Q: What is the starting design, and how does it sit on its target?

A: It is a nanobody against a hydroxymyristoyl-ACP dehydratase from Pseudomonadota. All structures and outcomes here are model predictions, not experimental results. Numbering runs sequentially along each chain, with no antibody scheme.

Target: MLMTRGALTDLIPHAGTMCLLDGVLSWDRNRIRCIARSHRDPDNPLRHAGRLAALCGVEYASQAMAVHGGLTGGGTRPAAGYLASLRDLACRVERLDDLVDDLIIEAENLTGEGSRVIYAFSVTAAGRELLNGRAAVVIDAGIADLGAA

Starting nanobody: QVQLQESGGGLVQPGGSLRLSCAASGRSDIVLVMGWFRQAPGKGREFVASIMVANGGTDYTDSVKGRFTISRDNAKNTMYLQMNNLKPEDTATYYCARRAQLLNVRNEELYVHWGQGTQVTVSS

Modelled complex:
């Protein structure tokens, strides 16, 4: 484990139960691999009627992209500015809260154009792909949700 | 590029009802939350209601709970706001908005697609 949850809160604005990730397993300039256990947490803020819908995995991917932006930008977090679009989303399960295995979240920077960066992402558990897709993130220097503190 | 268009606004007496619609056209990116905001003259835009695509979970500002109902029709790619028992303080321009992020649904800064607005006027 390269980073734990405590260190993640220095890179993204999400705190408490709003931080869905538990750590970073590996990263480089183009990709990041994170681990999460919060899908089993009954206090997960994305739960509705006791269930965590599988599409909520997109928020896990969004936070992984934000962490990656913080790591590659040396404290600047352009990728966590905002998620502009989702494409090619494939979802193979209905819910995440009944999975006993940890979630593995992967995100890979495919290309950037101006202030717009494209990531491919996936969420897996025990080698089983739960969802994957592509996200466009708009980079906006100095955005409040990442803070420059 | 997605375009959002609101309709169904108008002039109505106190106690009346209106149903707002928000239709999306153009290239349809995937969104996970849809919402309604409103802005009265001289005031900031405020959150009214939101609905999560994945599970139908809703959130409402306190002043509209029990009177307004947000819903959507996936087949028509349309979101609705049913407004009952309308009051003069509901007078505003109503905007629909959509986003891909799931948390902090009341924060207007995280909504990436906005409609042009429809006027609702509640007056005798």
């Amino acid at each position: 484990m390269l980073m734990t949850r405590g260190a993640l809160t220095d890179l993204i604005p999400h705190a408490g139960t709003m931080c869905l990730l538990d750590g970073v397993l590996s990263w480089d300039r183009n990709r990041i691999r994170c681990i999460a256990r919060s899908h089993r947490d009954p206090d997960n803020p994305l739960r509705h009627a006791g269930r965590l819908a599988a599409l909520c995995g997109v928020e896990y991917a969004s936070q992984a992209m934000a962490v990656h932006g913080g790591l590659t930008g040396g404290g600047t977090r352009p990728a966590a500015g905002y998620l502009a679009s989702l494409r090619d989303l494939a979802c193979r399960v209905e819910r995440l809260d009944d999975l006993v295995d940890d979630l593995i979240i992967e995100a890979e920077n495919l290309t950037g154009e101006g202030s717009r960066v494209i990531y491919a992402f996936s969420v897996t558990a025990a080698g089983r792909e739960l969802l994957n897709g592509r996200a466009a993130v708009v980079i906006d220097a100095g955005i409040a949700d990442l803070g420059a503190a | 590029q997605v375009q959002l268009q609101e309709s169904g606004g108008g002039l109505v007496q106190p106690g009346g009802s209106l149903r707002l619609s928000c239709a999306a056209s153009g290239r349809s990116d995937i969104v996970l939350v849809m919402g309604w905001f409103r802005q009265a003259p001289g005031k900031g835009r405020e959150f009214v209601a939101s609905i999560m695509v994945a599970n139908g979970g809703t959130d409402y500002t306190d002043s509209v709970k029990g009177r307004f109902t947000i819903s959507r029709d996936n087949a028509k790619n349309t979101m609705y706001l049913q407004m009952n028992n309308l009051k003069p303080e509901d007078t505003a321009t109503y905007y629909c908005a959509r986003r891909a992020q799931l948390l902090n649904v009341r924060n207007e800064e995280l909504y990436v697609h906005w409609g042009q607005g429809t006027q609702v006027t509640v007056s005798s």

The binder's CDR1 lies against the target's strand around L86, CDR2 meets target H48 and L55, and CDR3 spans target M18, L46, E59, Y82 and L83.

Q: Trial 1 changes L to I at position 32 in CDR1, where the leucine rests on target L55, V58 and L86. Claim: the variant binds better. Agree or disagree?

A: Disagree; it is predicted to bind worse, and no reliable pose emerges. Isoleucine branches nearer the backbone, which may fit this hydrophobic patch poorly.

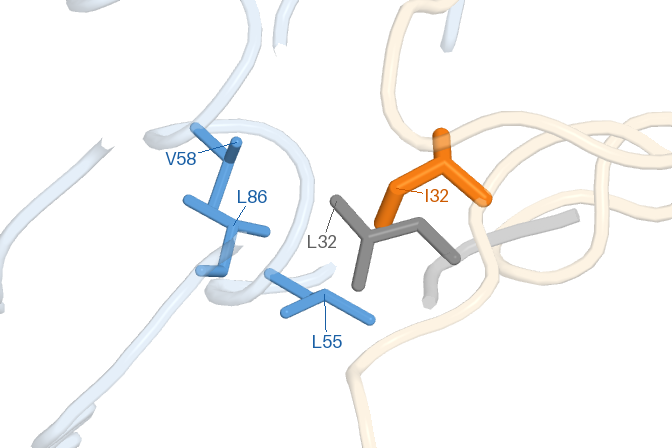
L32I beside target L55, V58 and L86, with the old side chain gray, the new one orange and target residues blue. These views use one predicted model apiece and draw its polar contacts as dashes; only those that persist from model to model count as bonds in the text.

Q: Trial 2 changes N to D at position 55 in CDR2, which leans on target H48. Is that affinity-enhancing, affinity-reducing or neutral?

A: Neutral, as predicted. The similarly shaped aspartate keeps that contact and adds a hydrogen bond from its backbone to H48, with no clear benefit.

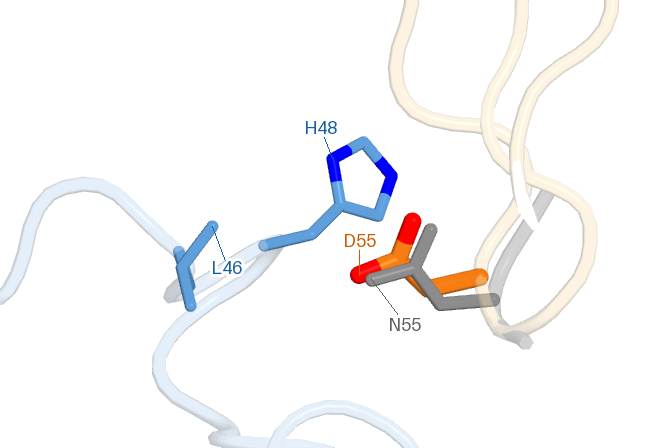
N55D with target L46 and H48.

Q: Trial 3 changes G to R at position 57 and Q to F at position 101. The glycine grazes target H48, and the glutamine lies against target L83. Is binding tightened or loosened?

A: Greatly loosened in the prediction, with no dependable pose. Both edits add bulk and might crowd the interface, but their effects cannot be separated.

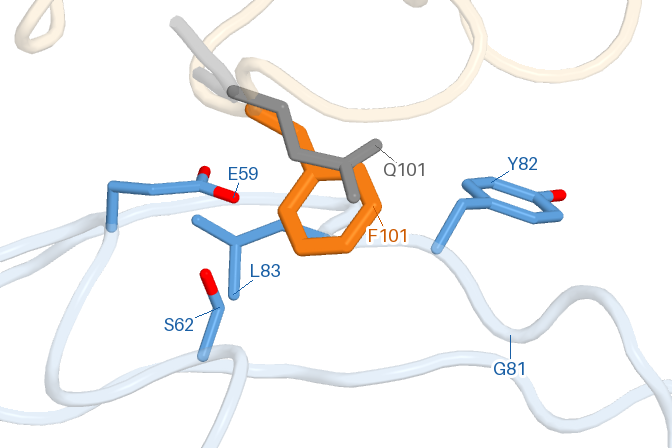
Q101F among target E59, S62, Y82 and L83.

Q: Trial 4 changes R to H at position 27, which sits near the like charge of target R87, and G to N at position 57, beside target H48. Does this beat the running best?

A: No; predicted binding is about equal. Binder H27 has no lasting target contact, while N57 touches and hydrogen-bonds to H48. These contacts look favorable and don't explain the lack of gain.

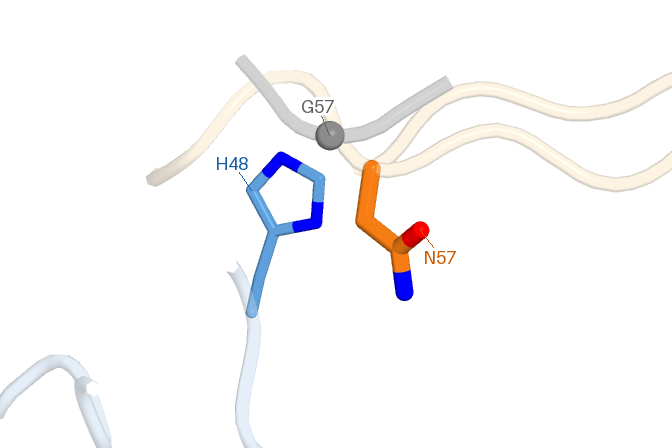
G57N beside target H48.

Q: Trial 5 changes A to F at position 54 in CDR2, where the alanine touches target L55. How would you classify it?

A: Affinity-enhancing in the prediction, so it becomes the running best. The ring covers target A53, L55 and C56, probably burying nonpolar surface that alanine cannot reach. Target R87 loses both its salt bridge with binder D29 and its close approach to binder R27.

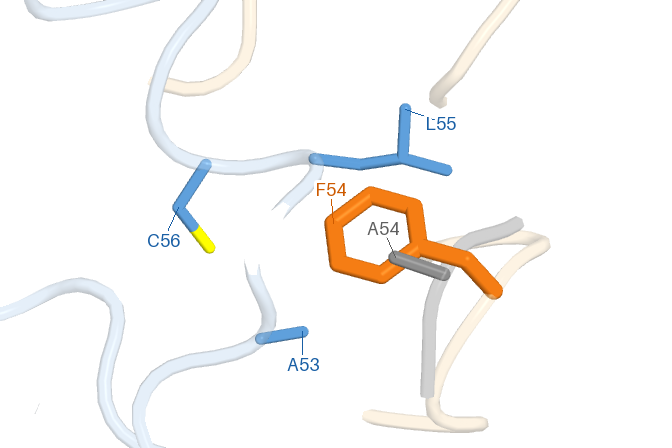
A54F with target A53, L55 and C56.

Q: Trial 6 changes Q to G at position 101 in CDR3. The glutamine now rests on target L83 and hydrogen-bonds to its backbone. Tighter or looser?

A: Tighter, by the look of the prediction, and the edit is kept. Glycine only brushes target E59 and L83, but binder D29 regains its salt bridge to target R87, and binder E109 reaches target I143. Extra room or flexibility may let the loop settle better.

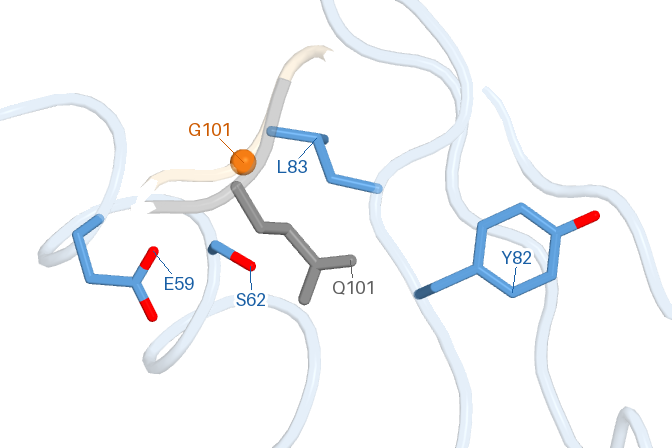
Q101G with target E59, S62, Y82 and L83.

Q: Trial 7 changes D to Q at position 29 and L to H at position 102. The aspartate touches target S85 and pairs with R87. The leucine contacts target L46, C56 and E59, with its backbone hydrogen-bonded to E59. Claim: this binds better than the running best.

A: Disagree; it is predicted to bind far worse, and the pose becomes uncertain. Losing the charge pair or putting a polar ring in leucine's place could each be responsible.

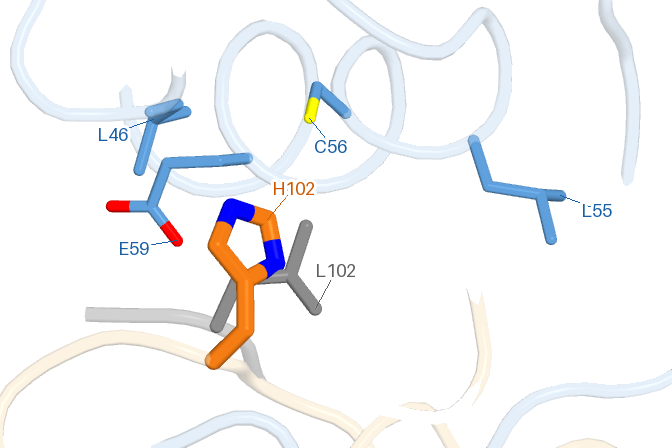
L102H among target L46, L55, C56 and E59.

Q: Trial 8 changes M to R at position 52 in CDR2, where methionine hardly reaches target L46. Enhancing, reducing or neutral?

A: Predicted to enhance affinity, and it is carried forward. Arginine lies against L46 and hydrogen-bonds to the backbone of target P45 and L46, so its long reach and donor groups likely suit this loop. CDR3 trades contacts with target M18 and I143 for ones with T17 and H14.

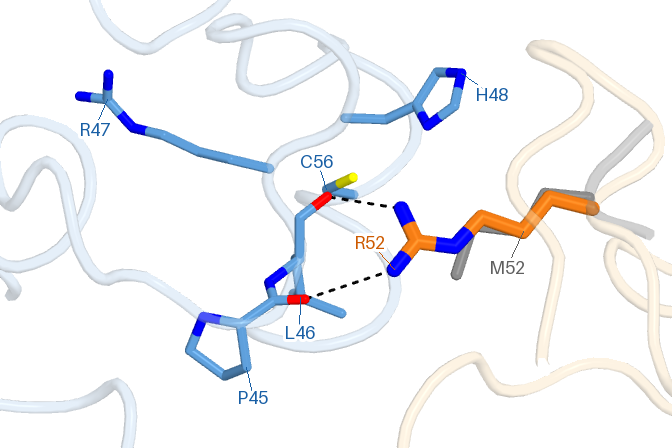
M52R with target P45, L46, R47, H48 and C56.

Q: Trial 9 changes V to W at position 53, which has no regular contact with the target. Is binding tightened or loosened?

A: Much loosened, as modelled. Tryptophan finds no steady partner either, and binder N104 and L110 lose target T17 and H14. The large ring may disturb the binder's own loops.

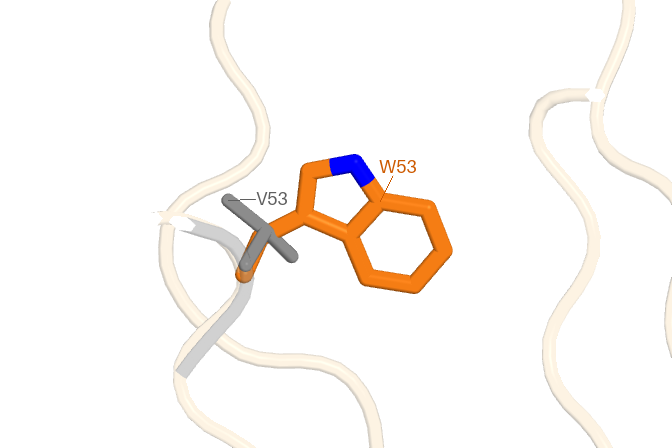
V53W, with no target residue near enough to draw.

Q: Trial 10 changes G to Q at position 57 and G to H at position 101. The first glycine skims target H48, the second target E59 and L83. Would you agree that this binds better?

A: No; it is predicted to bind worse. Binder Q57 meets H48, and H101 touches target Y82 and L83, hydrogen-bonding to the L83 backbone. But the pose shifts, and hydrogen bonds to target P45 and T17 disappear. Filling either glycine's space may displace more useful contacts.

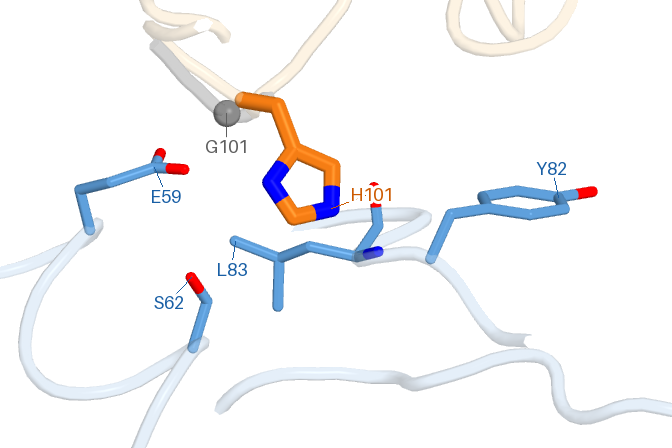
G101H with target E59, S62, Y82 and L83.

Q: Trial 11 changes L to I at position 102, which contacts target L46, C56 and E59, and V to T at position 112, which rests on target Y82. Which class is this?

A: Affinity-reducing, by prediction. Binder T112 still touches Y82, but I102 keeps only C56 and loses its backbone hydrogen bond to E59. That suggests leucine's shape matters, though the threonine may contribute to the drop.

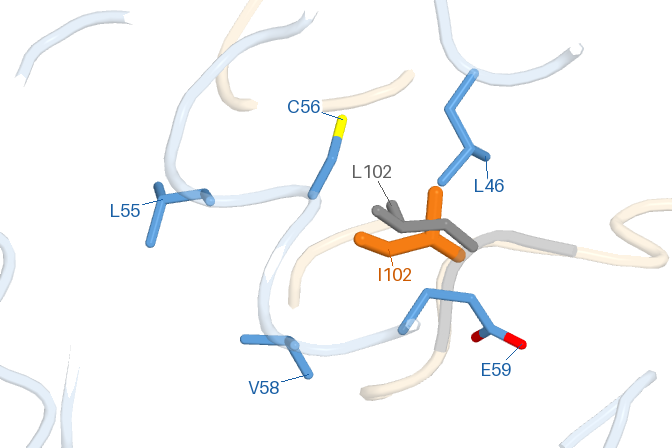
L102I with target L46, L55, C56, V58 and E59.

Q: Trial 12 changes A to V at position 100 in CDR3, against target L83 and L86. Does binding tighten or loosen?

A: Seemingly neither, in the prediction, so the running best stands. Valine adds target S85, and binder L103 regains target M18, but lost contacts with target T17 and H14 may offset that.

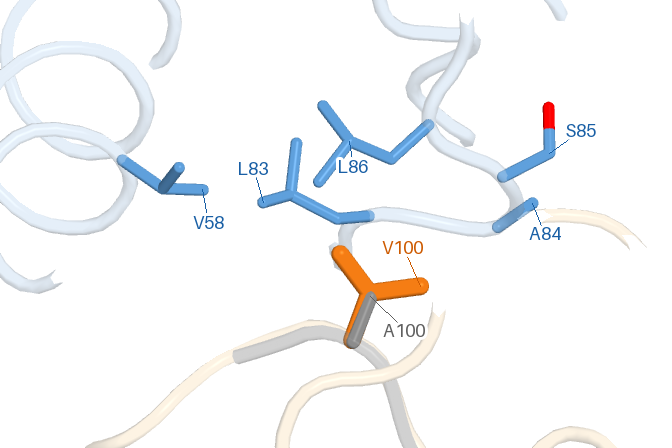
A100V with target V58, L83, A84, S85 and L86.

Q: Trial 13 changes G to P at position 56, which only just reaches target H48. Claim: this is a better binder.

A: Disagree; it is predicted to be about equal. Proline's backbone hydrogen-bonds to H48, while binder N55 loses its packing there and R52 its bond to target P45. The exchange may simply even out.

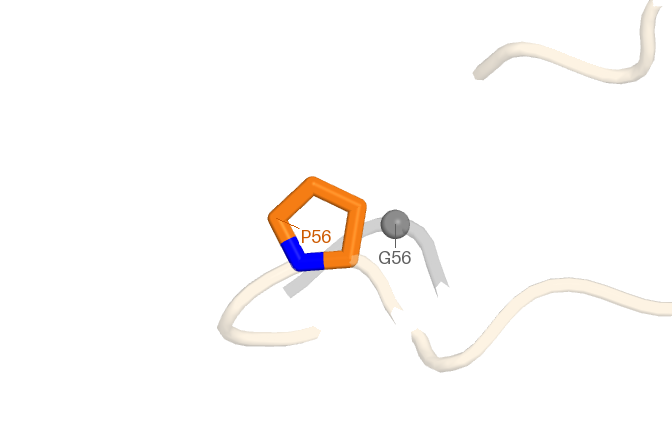
G56P, with no target residue close enough to be drawn.

Q: Trial 14 combines N to D at position 55 with A to V at position 100. The asparagine now touches target H48 and bonds to it through its backbone; the alanine meets target L83 and L86. How does the pair classify?

A: As affinity-enhancing in the prediction, and both edits are kept. Binder D55 preserves the H48 contacts and V100 adds target S85, though R52 loses its P45 bond and its packing on L46. Each edit looked neutral alone, so small benefits may add up, but the contacts don't settle it.

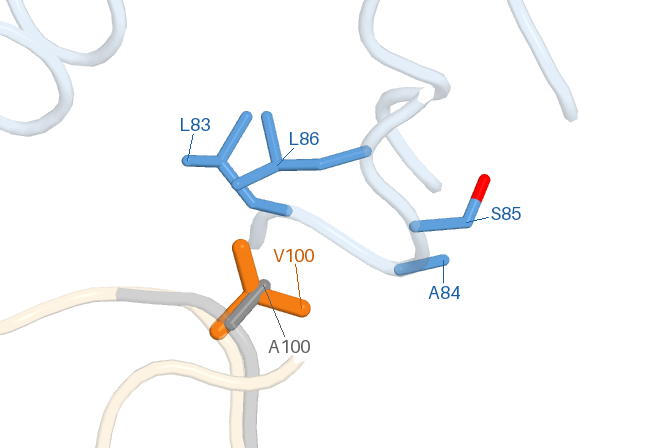
A100V against target L83, A84, S85 and L86.

Q: Trial 15 changes D to E at position 55, with its packing and backbone bond to target H48. Tightened or loosened?

A: Loosened, according to the prediction. Glutamate still touches H48, but the hydrogen bond goes, as do CDR3's contacts with target T17 and H14, despite gains elsewhere. The charge is unchanged, so the extra length is the likely cause.

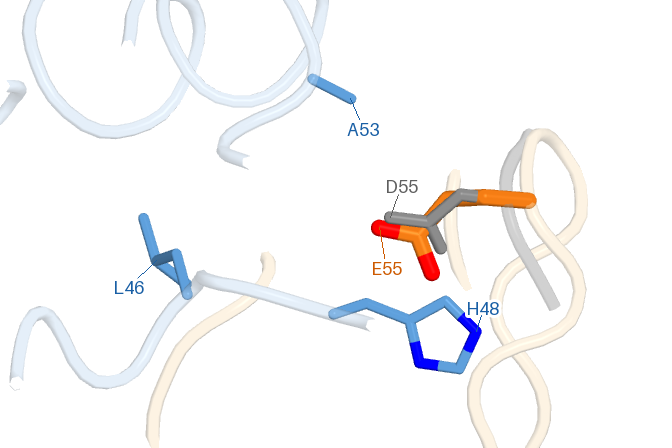
D55E with target L46, H48 and A53.

Q: Trial 16 changes R to Q at position 52, which hydrogen-bonds to the target's L46 backbone, and G to Y at position 57, at the edge of target H48. Is the variant better than the running best?

A: No; it is predicted to bind far worse. Binder Q52 loses that bond and only grazes H48, while Y57 lies against H48 and D55 loses hold of it. Glutamine may be too short, tyrosine may crowd out the aspartate, or both.

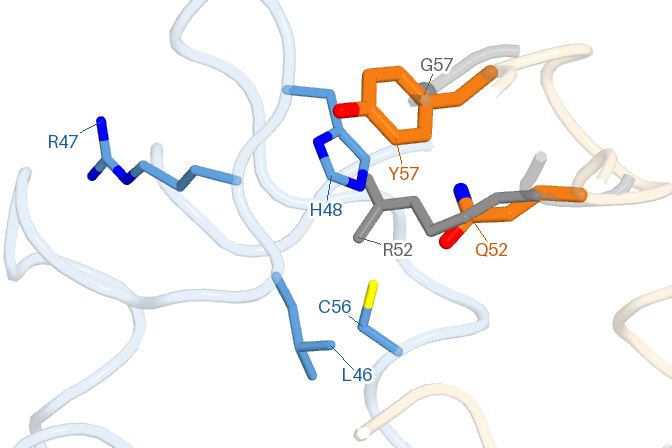
R52Q and G57Y with target L46, R47, H48 and C56.

Q: Trial 17 changes L to Y at position 103 and L to V at position 110. Binder L103 contacts target T17, L20, L46 and E59, with a backbone bond to E59; L110 touches target H14 and Y82. Enhancing, reducing or neutral?

A: Predicted to enhance affinity, and both edits stay. The pose shifts: Y103 meets target H14 and M18 and hydrogen-bonds to D145, while V110 rests on target Y82 and I143. Binder N104 leaves target T17 for the backbone of A144 and L146, and L102 loses its bond to E59. Engaging the target's C-terminal tail probably outweighs the losses, though neither edit can be credited alone.

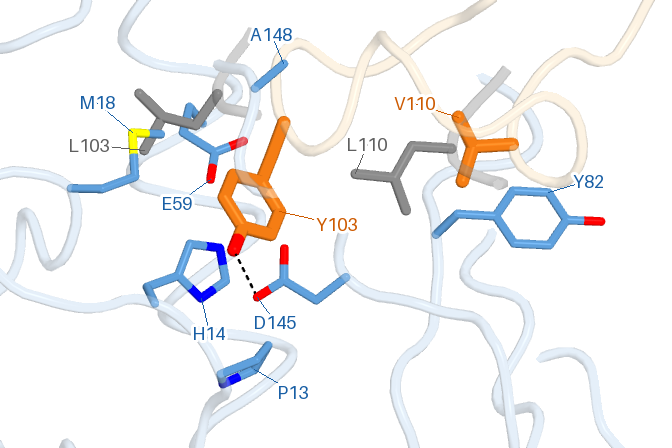
L103Y and L110V with target H14, M18, E59, Y82 and D145.

Q: Which design is best overall?

A: The one carrying M52R, A54F, N55D, A100V, Q101G, L103Y and L110V. It is predicted to bind far better than the start, with a confidently modelled interface.

Its sequence is: QVQLQESGGGLVQPGGSLRLSCAASGRSDIVLVMGWFRQAPGKGREFVASIRVFDGGTDYTDSVKGRFTISRDNAKNTMYLQMNNLKPEDTATYYCARRVGLYNVRNEEVYVHWGQGTQVTVSS

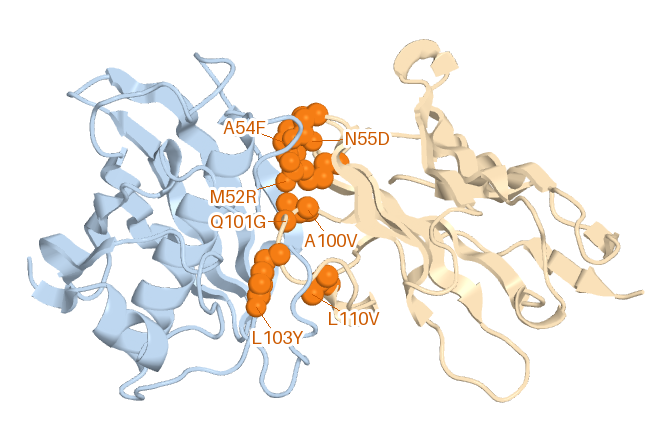
The final complex, with the target pale blue, the binder pale orange and side chains that differ from the start as orange spheres.

Q: What does this target want from a binder?

A: The predictions favor a hydrophobic center: binder I30 and L32 around target L86, an aromatic ring at 54 over target A53, L55 and C56, V100 along the target strand from L83 to L86, and L102 against target C56 and E59.

Around it, they favor a long hydrogen-bond donor at binder position 52 for the target's L46 backbone, a short side chain such as aspartate at 55 beside target H48, and glycine at 101. Binder Y103 and V110 are favored as a pair, with residues 104 to 107 lying along the target's tail.

They disfavor isoleucine at binder position 32, tryptophan at 53 and glutamate at 55. Replacing L102 or putting large residues at 57 or 101 also looks risky, though that evidence comes from paired edits.